Editing a helical minibinder against an ankyrin repeat protein

The surface that the binder covers lies toward the C-terminal end of the target, an ankyrin repeat domain-containing protein from Zooshikella ganghwensis. It is mostly helical and mixes aromatic and aliphatic side chains with a few polar and acidic ones. The binder has 67 residues and three helices.

Target sequence: MRVFSIFLLCLLYGCNFCDNEDRRIIKAARNGDLQTIKEYLDNEGDPNIVCYDPKAGRLGMDHDLRYTAANSGNLQLVTALVETGKYSKKDLDSMLYTTLYNGHTSISKYLLSQNPEYTFNPKTTHKFFSGSMYLEDAKFTQHMALLDDLGADYTTYLYFLTI

Starting binder: MSEEELFKKAISLAKEGYELAENNKTIRHRLLIVAMQVIYGPEKEDLEFSISSLEVLIEKAKEENAQ

Here is the predicted structure of the unmutated complex.
């Protein structure tokens, strides 16, 4: 199923609209406001915020606290959310994908430690690089070493470069 | 340049850079990433950006080899 079709179906059939609390928490996560996030969680806030904000941008914006946290680069914020125990293996895999894609190496290592059954598929190697390519050299090298350890496979591309 | 000509140029630059950067694993990794983008998403604007990136990486490899 195409991503556009899933988005349209979600709009038509029951995406939750963001309320002011959802927007406040998503903004806090985006800004790395760990104190606001911890207070929210201490007050039994739901770490699984998924909602649509029709007023964000021209076409509205989907918000997802798991994605926002994974994309933030803030390990302490991700740790606080994961430690609630309310994320499934599928949630952790999705967060891990986001962190591998964007080059958040320390968060990726943490998420791997929380899901020891994770298996990297070498055939998906090409999916993990666009966000990481702009990292400065030290961070880039560290992140590529992690992807190599997971089993990233460059064989197809090496073949085109060496023949 | 047509998309086909841009694609061929991008692959040729990636090969040149890979050979020049034999002693720099970081430059080689960056070259492989650009090559993967060329293979998986060759729109004209993406190809021109990739070519510019490859040219920068080649110049970095040449500068390092001259040291």

Every structure and outcome here is computed, with each edit judged from a predicted interface and not from an experiment. Edits are always in the binder, and residues numbered above 100 always belong to the target.

The starting design is the first running best. It has no reliable modelled pose, so its residues have no assignable contacts. The first variant makes L32F and I39N in helix 2 and F49I in helix 3. It is a poorer predicted binder. The pose remains uncertain, and the three edits cannot be separated.

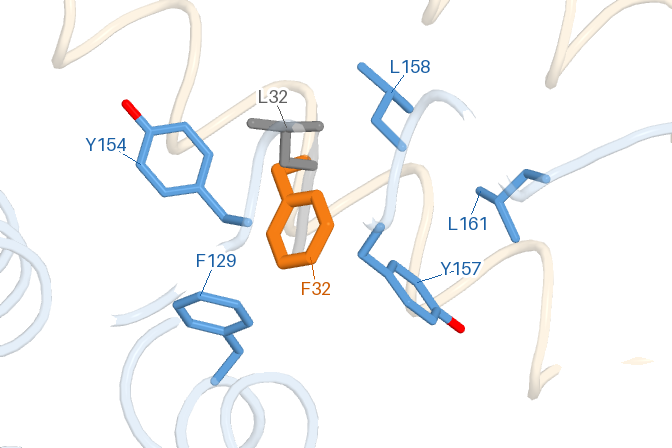
L32F near target F129, Y154, Y157, L158 and L161, with the old side chain gray, the new one orange and target residues blue. Throughout, dashed lines are the polar contacts of just the one model drawn; the text follows the consensus of the predictions, so the two can differ.

R30E reverses a charge in helix 2 of the starting design. The predicted effect is negative. With neither version convincingly placed, there are no contacts to explain why.

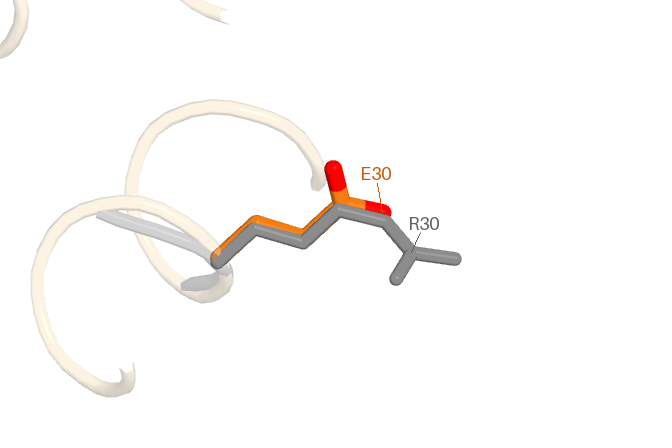
R30E, with the old binder laid onto the new pose and no target residue near enough to draw.

Y18H in helix 1 is combined with T26Y and L32F in helix 2. This variant is predicted to bind worse. It adds two bulky rings without settling on the target, and no single edit can be blamed.

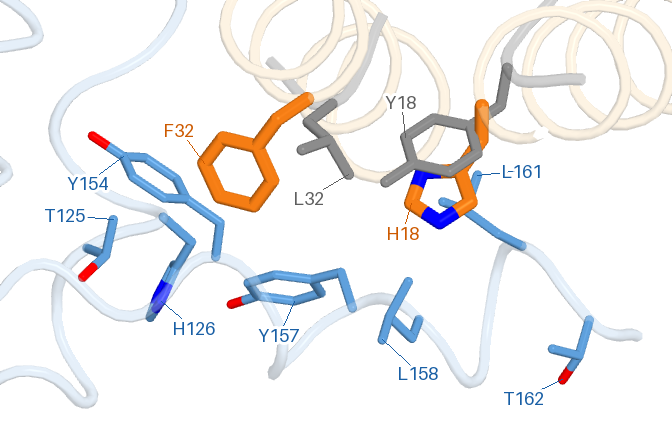
L32F and Y18H, shown with target H126, Y154, Y157, L158, L161 and T162.

I33F replaces a branched side chain in helix 2 with an aromatic one. The result is a predicted loss, again without a dependable pose. Extra hydrophobic bulk here does not appear to help.

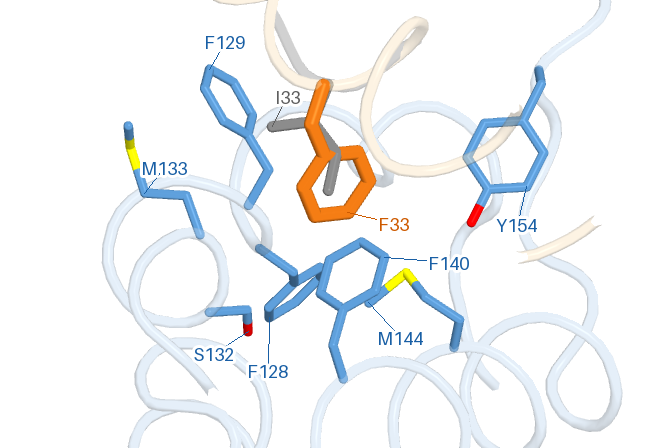
I33F among target F128, F129, M133, F140 and M144.

L32I changes the branching of a helix 2 side chain while keeping its size. Predicted binding is essentially unchanged. The pose is still unresolved, and the starting design remains the running best.

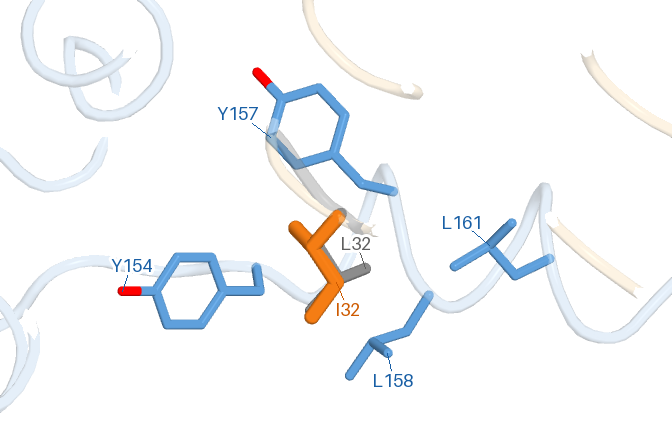
L32I beside target Y154, Y157, L158 and L161.

H29Y exchanges one ring for another in helix 2, where the histidine has no assignable partner. The edit gives a predicted gain, and a well-defined pose appears. Y29 lies against target F140, T141, M144 and D148, and hydrogen bonds to D148. Tyrosine probably suits this spot because its ring covers nonpolar surface while its hydroxyl reaches the carboxylate. H29Y is carried forward.

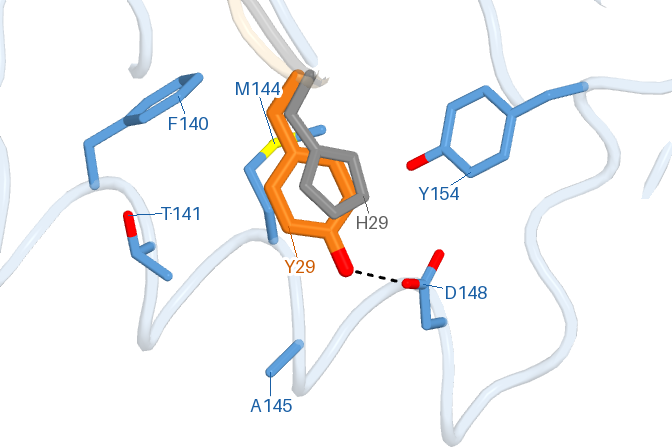
H29Y with target F140, T141, M144, A145, D148 and Y154.

The next variant makes Y18D, I33Y and M36Y. In the running best, Y18 touches target L158, L161 and T162, while I33 sits against F129, M133, F140 and M144, and M36 meets H126, F129, Y154 and Y157. The predicted loss is large, and the pose becomes uncertain. A charge facing leucines or crowding by the added rings could each be responsible.

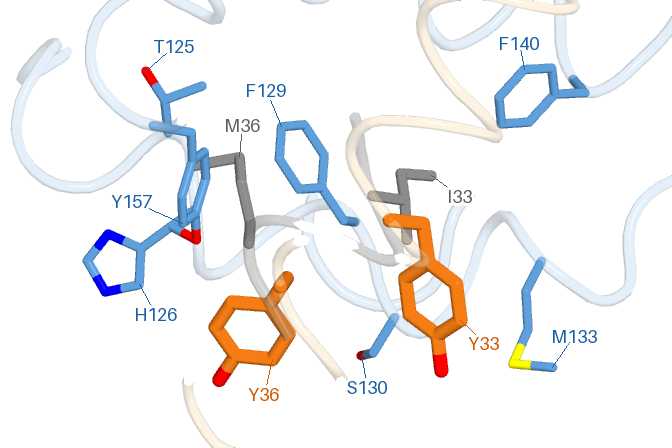
M36Y and I33Y near target H126, F129, M133, F140 and Y157.

I11E puts an acid in helix 1, where the isoleucine only grazes target L161. This variant is a far better predicted binder. E11 rests against target F160, as binder F7 and A14 now do, and L31 gains contact with L161, although M36 leaves H126. Helix 1 seems to sit differently, but the contacts do not explain why a glutamate promotes this. The running best now carries H29Y and I11E.

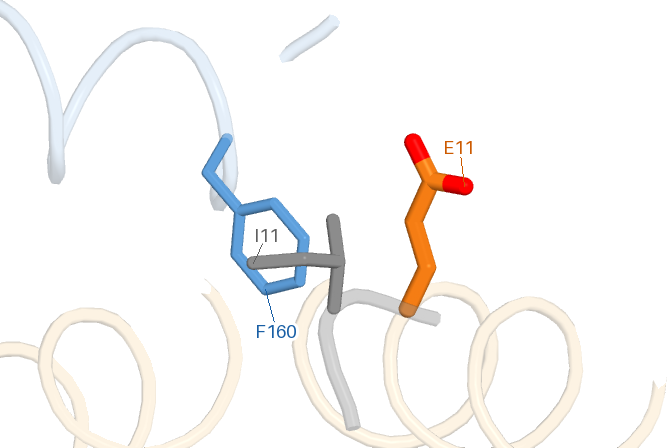
I11E next to target F160.

L32K places a charge where the leucine nestles among target Y154, Y157, L158 and L161. The predicted effect is strongly negative, with no reliable pose left. Burying a lysine among these nonpolar groups probably costs too much lost hydration.

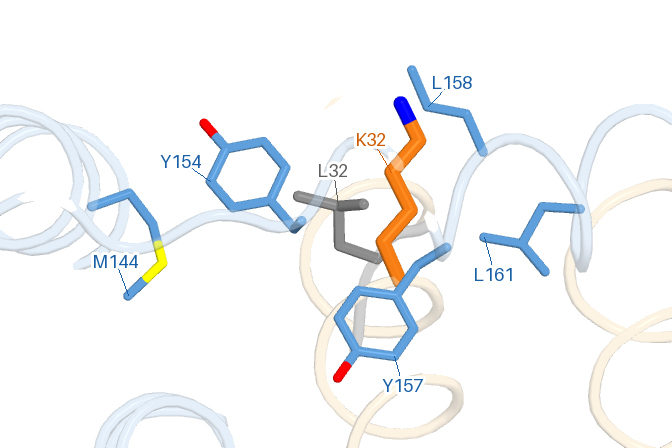
L32K with target M144, Y154, Y157, L158 and L161.

Y29V, R30M and M36Y all alter helix 2. Y29 covers target F140, T141, M144 and A145 and bonds to D148. R30 forms a salt bridge with target D137, hydrogen bonds to the backbone of M133 and L135, and leans on F140. M36 touches F129 and Y157. Together the edits bring a large predicted loss and an undefined pose. Valine and methionine cannot make those polar links, though each edit's share is unknown. The arginine's acidic partner also suggests, in hindsight, why R30E fared poorly.

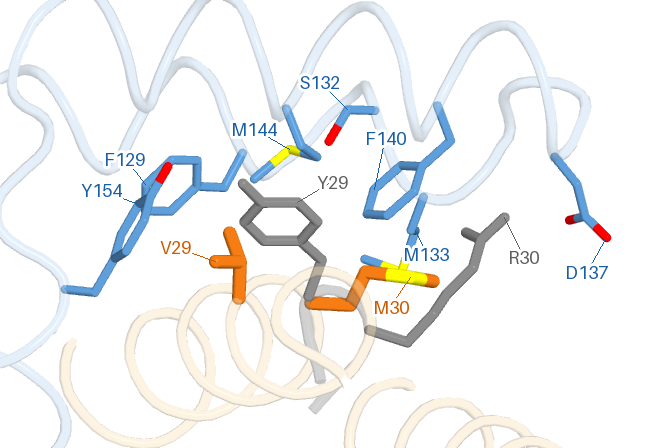
Y29V and R30M near target M133, D137, F140, M144 and Y154.

Another variant combines A14L, K25E and I33V. A14 touches target F160, K25 brushes T141, and I33 contacts F129, M133, F140 and M144. It is predicted to bind worse, though it keeps a pose. L14 meets L161 instead of F160, E25 rests on T141, and binder L31 loses L161. V33 retains F129 and F140 but misses both methionines, so thinner packing is one possible cause.

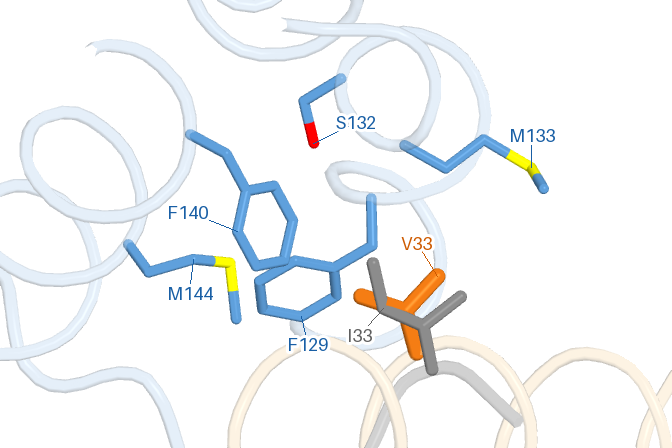
I33V with target F129, S132, M133, F140 and M144.

E11L returns a hydrophobic residue to the position where glutamate contacts target F160. The outcome is a large predicted loss. L11 only skims L161, binder F7 and A14 leave F160, and K15 loses a hydrogen bond to the backbone of target I163. New contacts from Y29 to Y154 and M36 to H126 do not compensate. Leucine resembles the original isoleucine, suggesting that aliphatic residues here favor a less productive placement of helix 1.

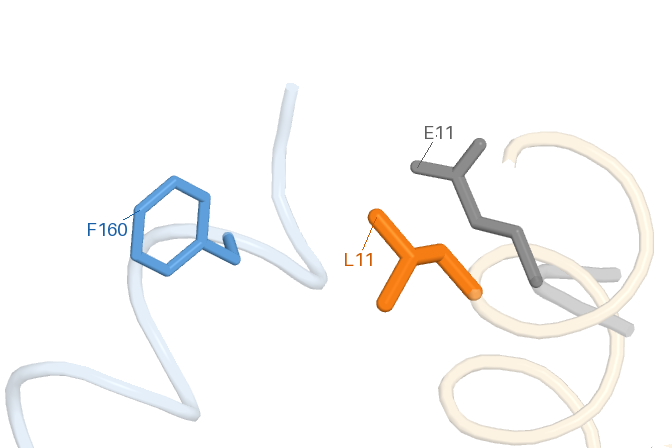
E11L beside target F160.

A14L is next paired with K25I and R30S. These replace the alanine on target F160, the lysine near T141 and the arginine linked to D137 and the nearby backbone. The variant is a much poorer predicted binder and has no dependable pose. Serine is too short to reproduce the arginine's network, a plausible cause that is not tested alone.

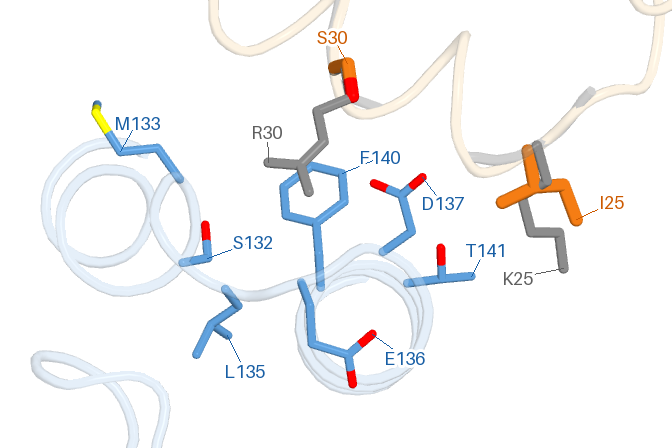
R30S and K25I near target M133, L135, D137, F140 and T141, with the variant laid onto the earlier design's pose.

A14V, Y29P and I33E change the alanine on target F160, the tyrosine bonded to D148 and the isoleucine among F129, M133, F140 and M144. Predicted binding falls sharply, and the pose is lost. Proline can disrupt a helix and glutamate is ill suited to a greasy patch, so there are several candidate causes.

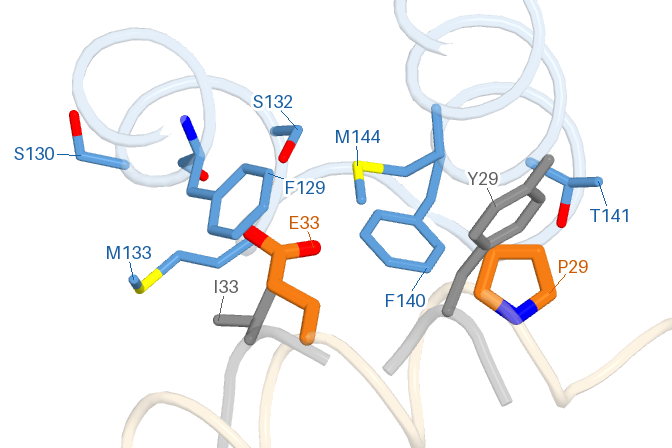
I33E and Y29P near target F129, M133, F140, T141 and M144, with the variant laid onto the earlier design's pose.

L31I is a conservative swap of the helix 2 leucine that touches target L161. Its predicted effect is strongly negative. I31 makes no consistent target contact, and in helix 1 A14 loses F160, K15 loses its bond to I163, and Y18 loses T162. M36 regains H126. Branching close to the backbone may disturb how the two helices sit together on the target.

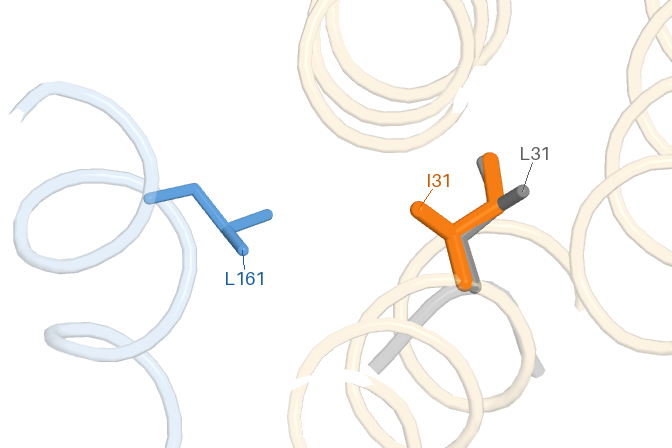
L31I next to target L161.

Y29V, now alone, removes the ring that spans target F140, T141, M144 and A145 and the hydroxyl that bonds to D148. It is predicted to bind far worse, with no trustworthy pose. This supports tyrosine as an anchor, since neither valine nor histidine holds the modelled complex in place.

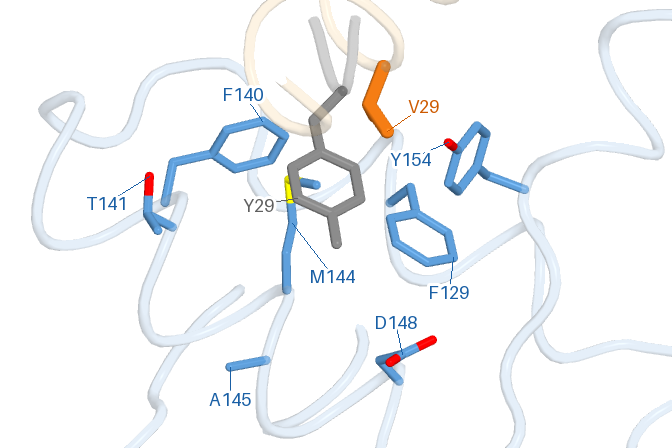
Y29V with target F140, T141, M144, A145, D148 and Y154.

N24S, L31A and L32I are made together. N24 lies in a loop with no lasting target contact, L31 touches L161, and L32 meets Y154, Y157, L158 and L161. The combination yields a predicted gain. S24 stays clear of the target, A31 keeps L161, and I32 keeps all its partners but L161. Binder Y29 gains Y154, M36 gains H126 and D46 gains M133, while F7 and A14 leave F160 and K15 loses its bond to I163. A small, unbranched residue at 31 may let the binder settle differently, but the credit cannot be divided. All three edits enter the running best.

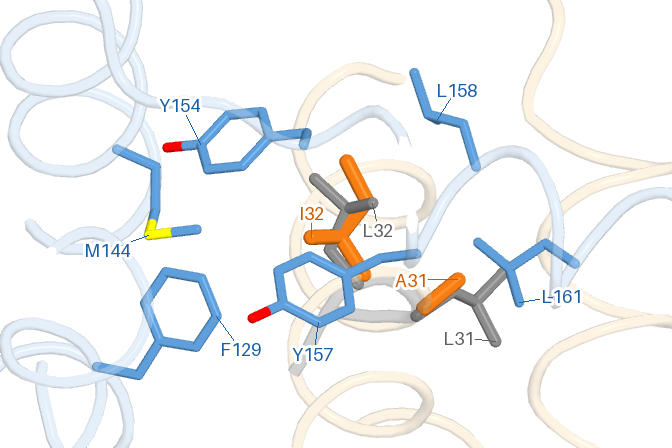
L32I and L31A near target M144, Y154, Y157, L158 and L161.

Y40N shortens the helix 2 side chain that rests on target H126 and Y157. The predicted effect is about neutral. N40 hydrogen bonds to Y157, and binder Y29 trades packing on Y154 for packing on D148. The new bond may offset the lost ring contacts. The edit is not kept.

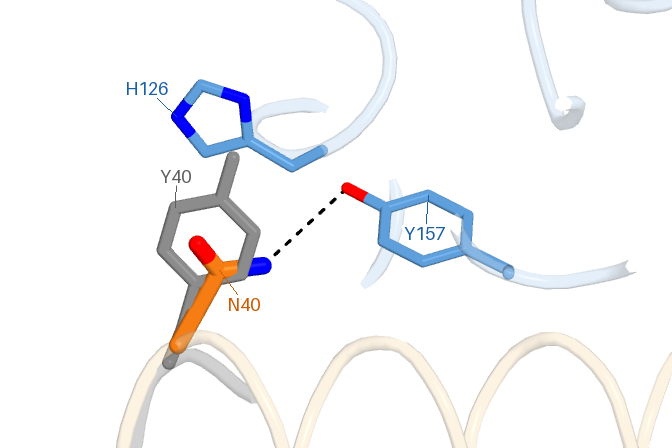
Y40N with target H126 and Y157.

The best design overall carries I11E, N24S, H29Y, L31A and L32I. It is a far better predicted binder than the start, and its interface is modelled with confidence.

Final binder: MSEEELFKKAESLAKEGYELAENSKTIRYRAIIVAMQVIYGPEKEDLEFSISSLEVLIEKAKEENAQ

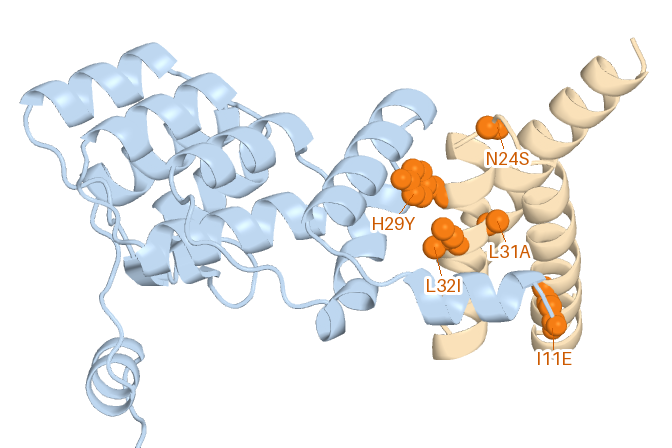
The whole final complex, with the target pale blue, the binder pale orange and side chains that differ from the start as orange spheres.

Against this target, the predictions favor a mostly hydrophobic helix 2 secured by specific polar links. Position 29 wants tyrosine, lying over target F140 and M144 and bonding to D148. Position 30 favors arginine facing target D137, and every variant that replaces it is predicted to bind worse. Leucine or isoleucine at 32 fits against target Y154, Y157 and L158, while I33 and M36 cover the region around F129. Position 31 accepts leucine or, alongside other edits, alanine.

In helix 1, the predictions prefer glutamate at 11, beside target F160, and Y18 lies on L158, L161 and T162. Binder A35, V38 and I39 add packing around F160, and D46 and F49 in helix 3 meet M133 and Y134, although these contacts are not tested singly. Position 40 tolerates tyrosine or asparagine.

The predictions argue against isoleucine or leucine at 11, valine at 29, isoleucine at 31, lysine at 32 and phenylalanine at 33. Larger residues at 14, tyrosine at 36 and glutamate at 33 also appear only in poorer predicted binders, but always alongside other edits, so the case against them is weaker.